The target is a JAB1/MPN/MOV34 metalloenzyme domain-containing protein from Cohnella.

Target sequence: MERMKEVYLDSTLENDLIAISRQRSSYEICGVIYGTISGGVVFADGFSLIRNSSPFSRESYSFHPEDWVSVYYEAQKNQRMIVGLFHTHPEGSTAPSVSDTSGSLPWRTYWIISLVRDEHEIAIYERRAQGDWNPLPVVRRPL

Starting antibody Fv, with heavy and light chains each numbered sequentially: VH: QVQLVQSGAEVKKPGASVKVSCKAFGYNFTSYLIHWVRQAPGQGLEWVGWIFPGSGLTNYAQKFQGRVTMTRDTSISTAYMELSRLRSDDTAVYYCARHDMMRMKLDIWGQGTMVTVSS VL: DIQMTQSPSSVSASVGDRVTIACRASESIDLFLNWYQQRPGKAPQLLIYAADNLHSGVPSRFSGSGSGTDFTLTINSLQPEDFATYYCQQGLGFKGTFGGGTKLEIK

This is the structural model for those sequences.
Amino acid sequence: MERMKEVYLDSTLENDLIAISRQRSSYEICGVIYGTISGGVVFADGFSLIRNSSPFSRESYSFHPEDWVSVYYEAQKNQRMIVGLFHTHPEGSTAPSVSDTSGSLPWRTYWIISLVRDEHEIAIYERRAQGDWNPLPVVRRPL
Amino acid sequence: QVQLVQSGAEVKKPGASVKVSCKAFGYNFTSYLIHWVRQAPGQGLEWVGWIFPGSGLTNYAQKFQGRVTMTRDTSISTAYMELSRLRSDDTAVYYCARHDMMRMKLDIWGQGTMVTVSS
Amino acid sequence: DIQMTQSPSSVSASVGDRVTIACRASESIDLFLNWYQQRPGKAPQLLIYAADNLHSGVPSRFSGSGSGTDFTLTINSLQPEDFATYYCQQGLGFKGTFGGGTKLEIK
């Protein structure tokens, strides 16, 4: 499997993610990241929310099945690639929790957004074998 | 115990229809897609289509468009596949399988239903 | 629609052998390639999902590799219970297209 190298994150996408995350900061929110992958480099260009259906939504997430099917089918119809999954930690750091790393998920990148500091923090990971998540360099370019 | 249990074998004449059932146990039926896959004797696996029990949304392989209908009854956690205008080359074992959409895999399979179409 | 091509169609091997089975997609499916084992008279069972992830309970002698269009299933120390037919399946886009299968026969 090709290793991921880095993620390009523009300020428009980052600002939009943070805005919606702060608007809904009482529980974990989750969804998908759209973009392209070329040579192990992710170029992220958008996102969609999926309702969190976890019974413990302040500290875990699970995709609402009807939203997930709809989001995935719409992405296929519009030829958009899902390059990652994201979720927020309203009261935790960007470090993956035990629930985040249990079980194998096959997606290319995993985005964690922490809201505990005065400023936001986003960490992006690739999944390795046996549940390990390795952080990826995030390249932020001025608009 | 998570499992899918299918209806029993069927023998049909050409031109008839068959409806195979697939009952889910041990998980939230409306949370996963159900795929239908068939296997003619001595042949490989052939995808027929899927249904999402949560909404009833379906997607059929083009080969089966116009002849297959997939439905479900959420009150009894059961999916159905109906194939009409049967012909002898529809003779196959028909499987249902659960799709884990987060991991993009078919993780639980029914035992299969033999459908024989003969004159 | 994406076509899935498996090779070889059959292979004979001895217990303890290392066996590889290939699967090719007609266009890129990224990492979303699944492998299934089907023993005679039984339903298929999932072995590997998303190219290289072992499904729960699958012995570690099974491994998968590849991305894009070219994928491989490897059995590193063939056991008598591994006599079966193996299928690849593209998992991208919710369409469940399967390869033609590879029958593994134990000498």
């Amino acid at each position: 499997m090709e290793r991921m190298k880095e993620v390009y994150l523009d300020s428009t996408l980052e600002n939009d993610l943070i805005a919606i995350s702060r608007q809904r900061s009482s529980y974990e929110i989750c969804g998908v990241i759209y973009g392209t992958i070329s040579g192990g480099v992710v170029f992220a260009d958008g996102f969609s929310l999926i309702r969190n259906s976890s019974p413990f939504s302040r500290e875990s997430y699970s995709f609402h099945p009807e939203d997930w099917v709809s989001v995935y089918y719409e992405a296929q119809k519009n030829q958009r690639m899902i390059v990652g999954l994201f979720h927020t930690h309203p009261e935790g750091s960007t470090a993956p929790s035990v629930s985040d790393t249990s079980g194998s998920l096959p997606w290319r990148t995993y985005w964690i957004i922490s809201l505990v500091r005065d400023e936001h923090e986003i960490a992006i990971y690739e999944r390795r074998a046996q549940g390990d998540w390795n952080p990826l360099p995030v390249v932020r370019r001025p608009l | 115990q998570v499992q899918l249990v299918q209806s029993g074998a069927e023998v049909k004449k050409p031109g008839a229809s068959v409806k195979v059932s697939c009952k889910a146990f041990g998980y939230n039926f409306t949370s996963y897609l159900i795929h239908w896959v068939r296997q003619a004797p001595g042949q490989g696996l052939e995808w027929v289509g899927w249904i999402f029990p949560g909404s009833g949304l379906t997607n059929y392989a083009q080969k089966f468009q116009g002849r297959v209908t997939m439905t479900r009854d959420t009150s009894i956690s059961t999916a159905y596949m109906e194939l009409s205008r049967l012909r002898s080359d529809d003779t196959a074992v028909y499987y249902c399988a659960r799709h884990d959409m987060m991991r993009m895999k078919l993780d639980i399979w029914g035992q299969g239903t033999m459908v024989t179409v003969s004159s | 629609d994406i076509q899935m091509t498996q090779s070889p169609s059959s292979v004979s091997a001895s217990v303890g052998d290392r066996v590889t089975i290939a699967c090719r997609a007609s266009e890129s499916i990224d990492l979303f390639l699944n492998w299934y084992q089907q023993r005679p008279g039984k339903a298929p069972q999932l072995l590997i999902y998303a190219a290289d992830n072992l499904h729960s309970g699958v012995p570690s002698r099974f491994s998968g590799s590849g991305s894009g269009t070219d994928f491989t299933l490897t059995i590193n120390s063939l056991q008598p219970e591994d006599f079966a037919t193996y299928y690849c399946q593209q998992g991208l886009g919710f369409k469940g297209t399967f390869g033609g299968g590879t029958k593994l026969e134990i000498k």

All structures and changes in binding described here are computed, and none has been checked by experiment.

## Design 1

What happens with heavy N28T and S55T plus light L31Y and L92K?

Result: The predicted effect is neutral. Light Tyr31 keeps leucine's contact with target Met1 and adds packing and backbone hydrogen bonds at target Pro106 and Arg108. Light Asp30 loses its salt bridge to that arginine, perhaps cancelling the gain. The starting antibody remains the parent sequence, which changes only when a design beats it.

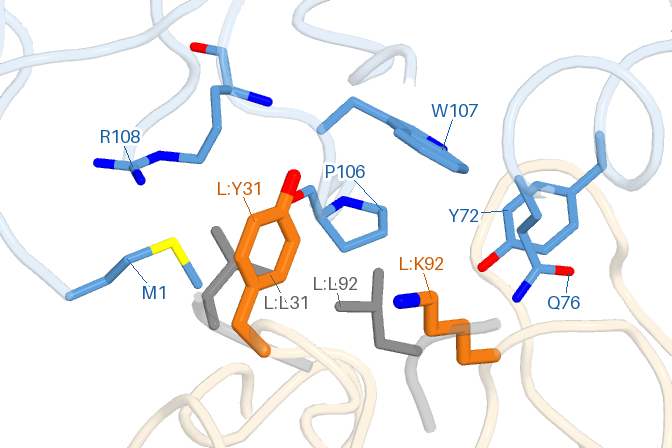
Light L31Y and L92K near target Met1, Tyr72 and Arg108, with old side chains gray, new ones orange and target residues blue. Throughout, dashed lines are the polar contacts of just the one model drawn; the text counts only contacts that most of the models share.

## Design 2

How do heavy F52W, M101G and M102S fare with light D30W?

Result: They are predicted to be very damaging. The replacements remove methionines that cover target Phe63, Pro65 and Trp68, along with the charge paired with target Arg108. No reliable pose emerges, so the new contacts are unknown.

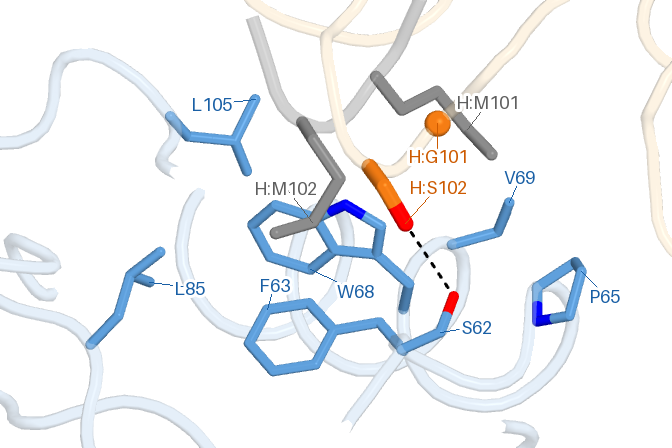
Heavy M101G and M102S beside target Phe63, Pro65 and Trp68.

## Design 3

What about heavy M102V with light A50W?

Result: This pair comes out far behind in the prediction. Valine may fall short of target Phe63, and tryptophan may crowd target Pro106 where alanine fits, but the modelled complex is too uncertain to tell.

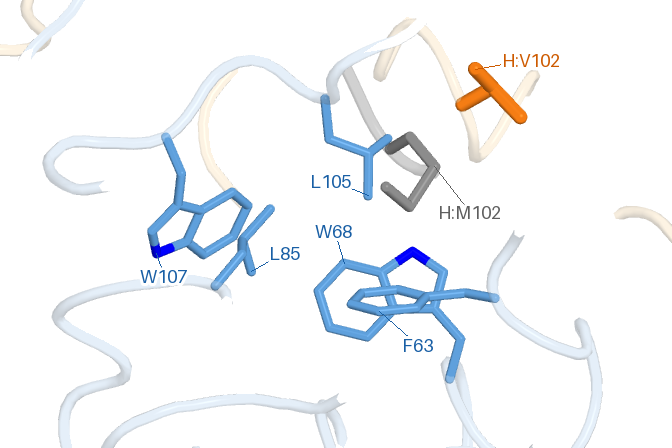
Heavy M102V near target Phe63 and Trp107.

## Design 4

Do heavy L33M and R103W change binding?

Result: The design is predicted to bind more weakly. Heavy Trp103 lies along target residues 103 to 106 without arginine's hydrogen bond to the target Ser104 backbone. Heavy residue 33 only grazes target Val69 either way. The extra packing apparently brings no net benefit.

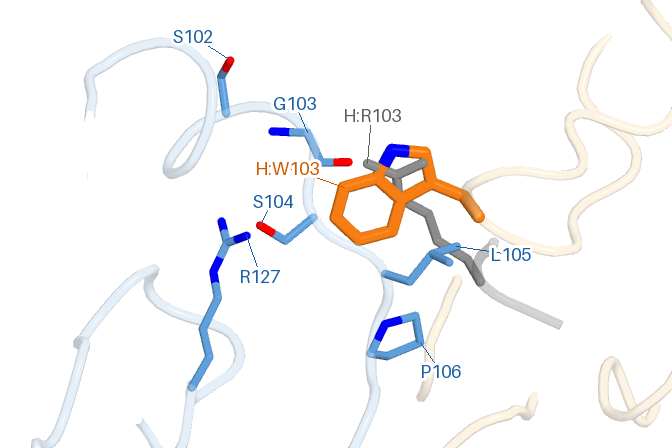
Heavy R103W along target Gly103 to Pro106.

## Design 5

What follows from heavy G54R with light L92T, G93T and F94R?

Result: The predicted effect is negative. Target Tyr72 loses both the backbone hydrogen bond from light Gly93 and the packing of light Phe94, whose replacement rests against target Gln76 instead. A looser hold on that tyrosine is a plausible cause.

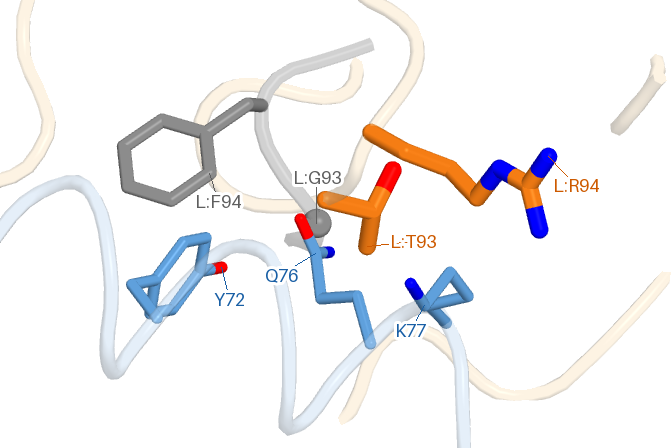
Light G93T and F94R near target Tyr72 and Gln76, with the old binder overlaid on the new pose.

## Design 6

Where do heavy L57M and R103F leave the antibody?

Result: It is about level with the parent sequence in the prediction. Heavy Met57 reaches target Glu66, while heavy Phe103 meets target Gly103 and Leu105 but lacks arginine's hydrogen bond. Heavy Met104 loses its packing with target Tyr72 and Trp107, so gains and losses may balance.

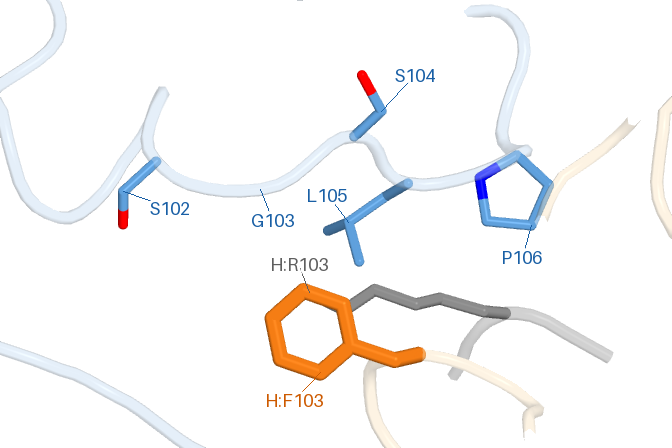
Heavy R103F beside target Gly103 and Leu105.

## Design 7

How does heavy L57V combine with light L31T, F32I and A50F?

Result: The combination is predicted to be harmful. Light Phe50 takes over the contacts of light Phe32 with target Pro106 and Trp107. However, the shorter light Thr31 misses target Met1, and light Tyr49 loses its hydrogen bond to target Ser104.

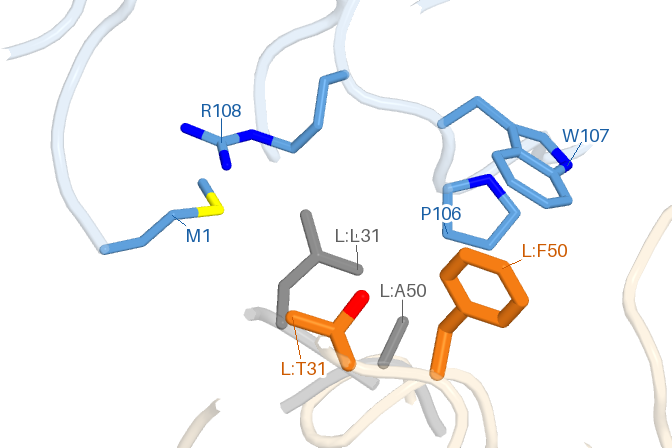
Light L31T and A50F near target Met1, Pro106 and Trp107.

## Design 8

What comes of heavy F52I and R103Y with light F32D and D52E?

Result: They are predicted to be tolerated, without improvement. Light Asp32 gives up aromatic packing against target Pro106 and Trp107. In possible compensation, light Glu52 reaches target Ala129. Heavy Tyr103 hydrogen-bonds to the backbone of target Ser102 instead of Ser104, and heavy Ile52 trades target Pro65 for Val69.

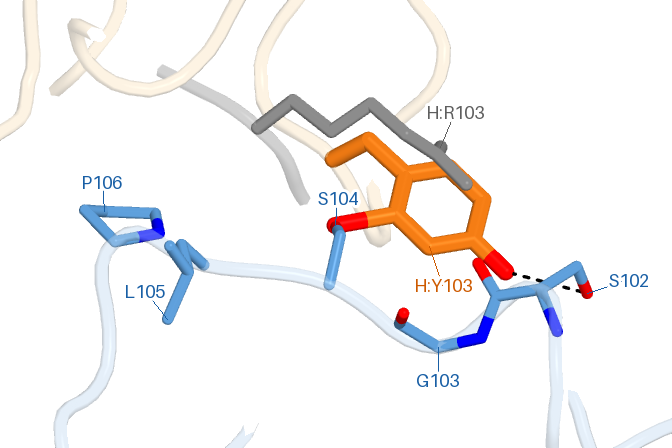
Heavy R103Y beside target Ser102, Gly103 and Ser104.

## Design 9

Does pairing heavy R103G with light F32I matter?

Result: Predicted binding hardly changes. Heavy Gly103 forms a backbone-to-backbone hydrogen bond with target Gly103, and light Ile32 keeps contact with target Pro106, though not Trp107. The arginine side chain appears dispensable here.

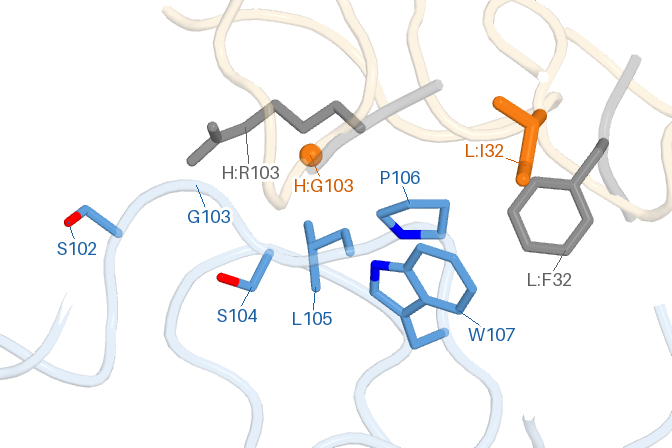
Heavy R103G and light F32I near target Gly103 and Pro106.

## Design 10

What if heavy M101F joins light D30Q, A50I and D52Y?

Result: The antibody is predicted to bind much more weakly. Heavy Phe101 still covers target Pro65 and Trp68 but loses the backbone hydrogen bond to the latter. Uncharged light Gln30 cannot form the salt bridge to target Arg108, and heavy Met102 and Met104 lose contacts with target Trp107. Several losses probably add up.

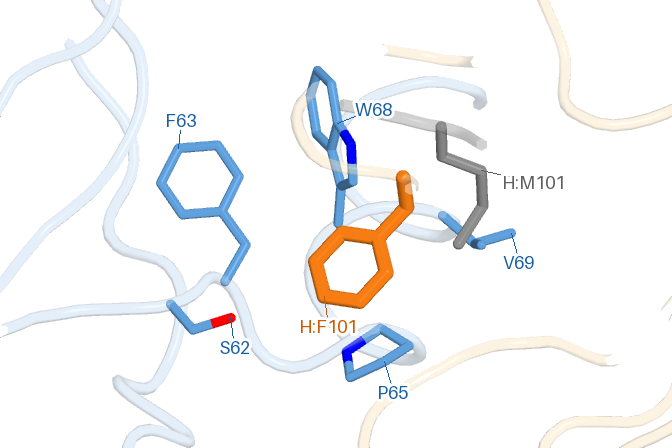
Heavy M101F against target Pro65 and Trp68.

## Design 11

How do heavy S55A and light L31Y perform together?

Result: They come out ahead in the prediction and enter the parent sequence. Where leucine meets only target Met1, the broader light Tyr31 also spans target Pro106, Arg108 and Arg127. Heavy residue 55 stays at the fringe of target Glu66. The tyrosine seems the likelier contributor, although design 1 includes it without a gain.

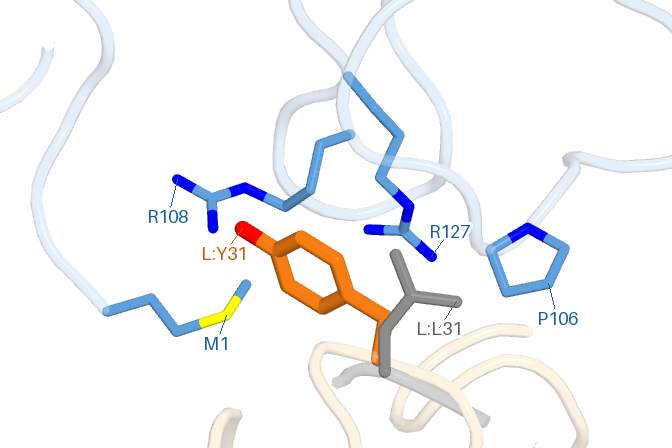
Light L31Y among target Met1, Pro106, Arg108 and Arg127, with the old binder overlaid on the new pose.

## Design 12

What do heavy M101I and M104F do?

Result: The predicted effect is strongly negative. Heavy Ile101 preserves methionine's contacts, and heavy Phe104 gains packing against target Trp68 and Trp107, so the local contacts do not explain the drop. Elsewhere, light Asp30 loses target Met1 and its salt bridge to target Arg108, which may contribute.

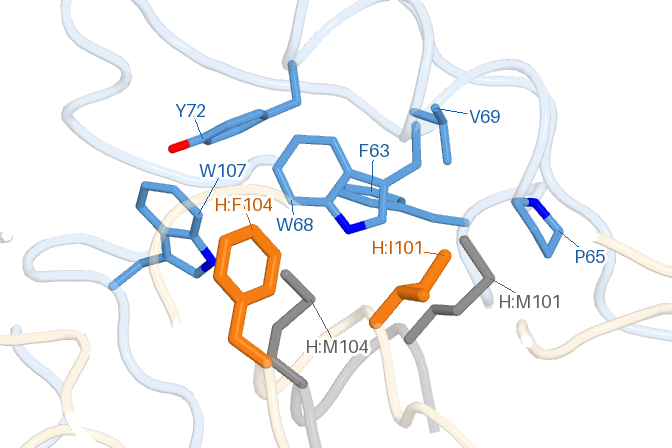
Heavy M101I and M104F near target Pro65, Trp68 and Trp107.

## Design 13

What is the effect of light Y49N and D52S?

Result: The pair is predicted to be harmful. In the current parent sequence, light Asp52 forms a salt bridge with target Arg127 and hydrogen bonds with target Gln130, and serine keeps none of these. Light Asn49 only brushes target Ser104, where tyrosine packs. Either loss could matter.

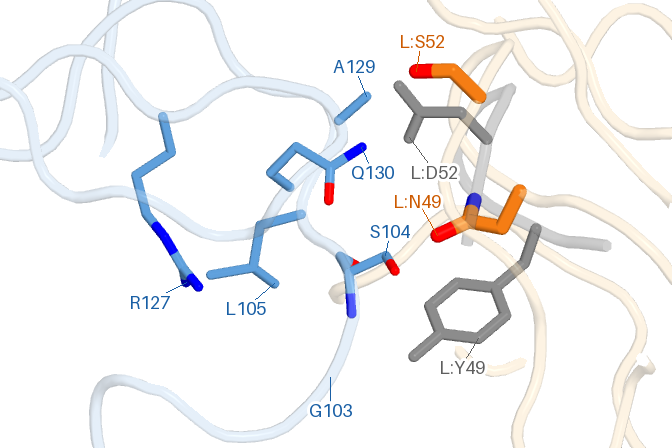
Light Y49N and D52S near target Ser104, Arg127 and Gln130.

## Design 14

How do heavy H99F, M101I and M104F fare with light N53A?

Result: This design is predicted to bind more tightly and becomes the parent sequence. Heavy Phe104 nestles among target Trp68, Tyr72, Pro106 and Trp107, a ring-rich patch that methionine only skims, while heavy Ile101 holds target Pro65 and Trp68.

Compared with design 12, heavy H99F, light N53A or both reverse the outcome. Their own contacts do not show why: heavy Phe99 has no stable target contact, and light Ala53 gives up a hydrogen bond to target Ser104. An indirect effect on loop shape is possible.

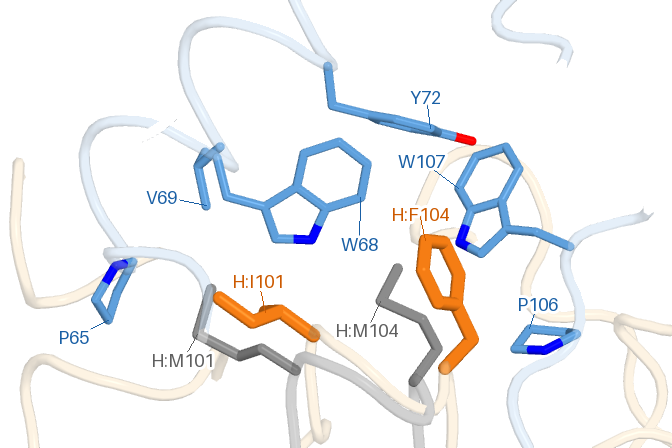
Heavy M101I and M104F among target Trp68, Tyr72, Pro106 and Trp107.

## Design 15

What about heavy F52W and I101L with light F32L and L92I?

Result: The set falls behind in the prediction. Heavy Leu101 keeps isoleucine's contacts and light Ile92 settles against target Tyr72, but heavy Trp52 exchanges target Val69 for His64. Light Leu32 loses target Trp107, and light Tyr31 and Asp52 lose hydrogen bonds to the target backbone, which may outweigh the new packing.

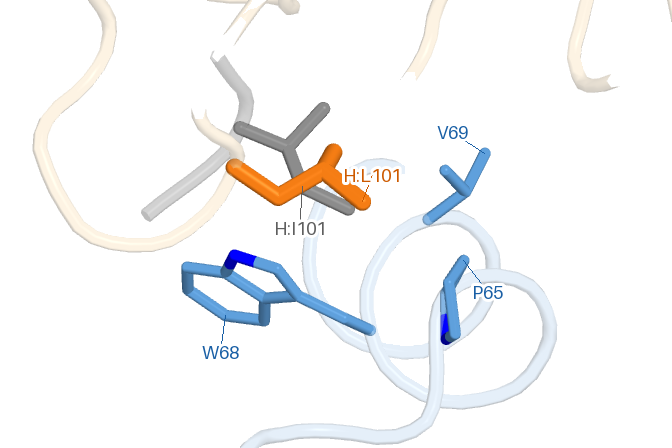
Heavy I101L beside target Pro65, Trp68 and Val69.

## Design 16

What happens when heavy A55N accompanies light L92I?

Result: The pair is predicted to be advantageous and is kept. Heavy Asn55 gains a faint contact with target Glu66. Light Ile92 grazes target Tyr72, as leucine does, and now target Gln76 too. Such marginal contacts do not clearly explain the gain.

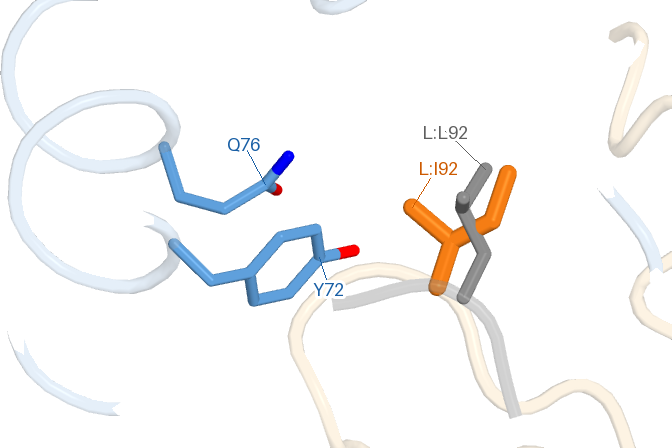
Light L92I near target Tyr72 and Gln76.

## Which design leads overall?

Design 16 does, coming out far ahead of the start in the prediction, with a confidently modelled interface. It carries heavy S55N, H99F, M101I and M104F, and light L31Y, N53A and L92I.

Final sequence: VH: QVQLVQSGAEVKKPGASVKVSCKAFGYNFTSYLIHWVRQAPGQGLEWVGWIFPGNGLTNYAQKFQGRVTMTRDTSISTAYMELSRLRSDDTAVYYCARFDIMRFKLDIWGQGTMVTVSS VL: DIQMTQSPSSVSASVGDRVTIACRASESIDYFLNWYQQRPGKAPQLLIYAADALHSGVPSRFSGSGSGTDFTLTINSLQPEDFATYYCQQGIGFKGTFGGGTKLEIK

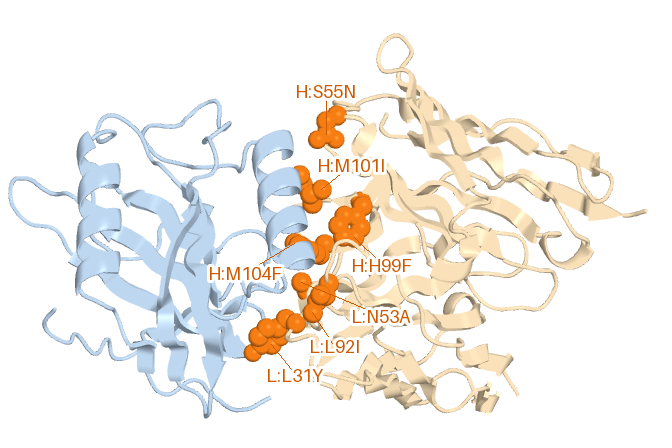
The final complex, with the target pale blue, the binder pale orange and side chains changed from the start as orange spheres.

## What does this target want from a binder?

The predictions favor hydrophobic cover from the heavy chain: Phe52 and Ile101 on target Pro65 and Val69, Met102 on target Phe63, and Phe104 among target Trp68, Tyr72 and Trp107. The backbone of heavy residue 101 also hydrogen-bonds to target Trp68. Heavy Ile101 and Phe104 are favored here only alongside heavy Phe99 and light Ala53.

On the light chain, they favor aromatic Tyr31 across target Met1, Pro106 and Arg127, acidic Asp30 and Asp52 facing target Arg108 and Arg127, and Gly93 and Phe94 at target Tyr72. Heavy position 103 and light position 32 accept varied side chains in some combinations.

The predictions argue against enlarging light Ala50, shortening heavy Met102, removing either light-chain acid's charge, or placing tryptophan at heavy 52 or 103. Each of these warnings rests on replacements made in groups, so individual blame remains an inference.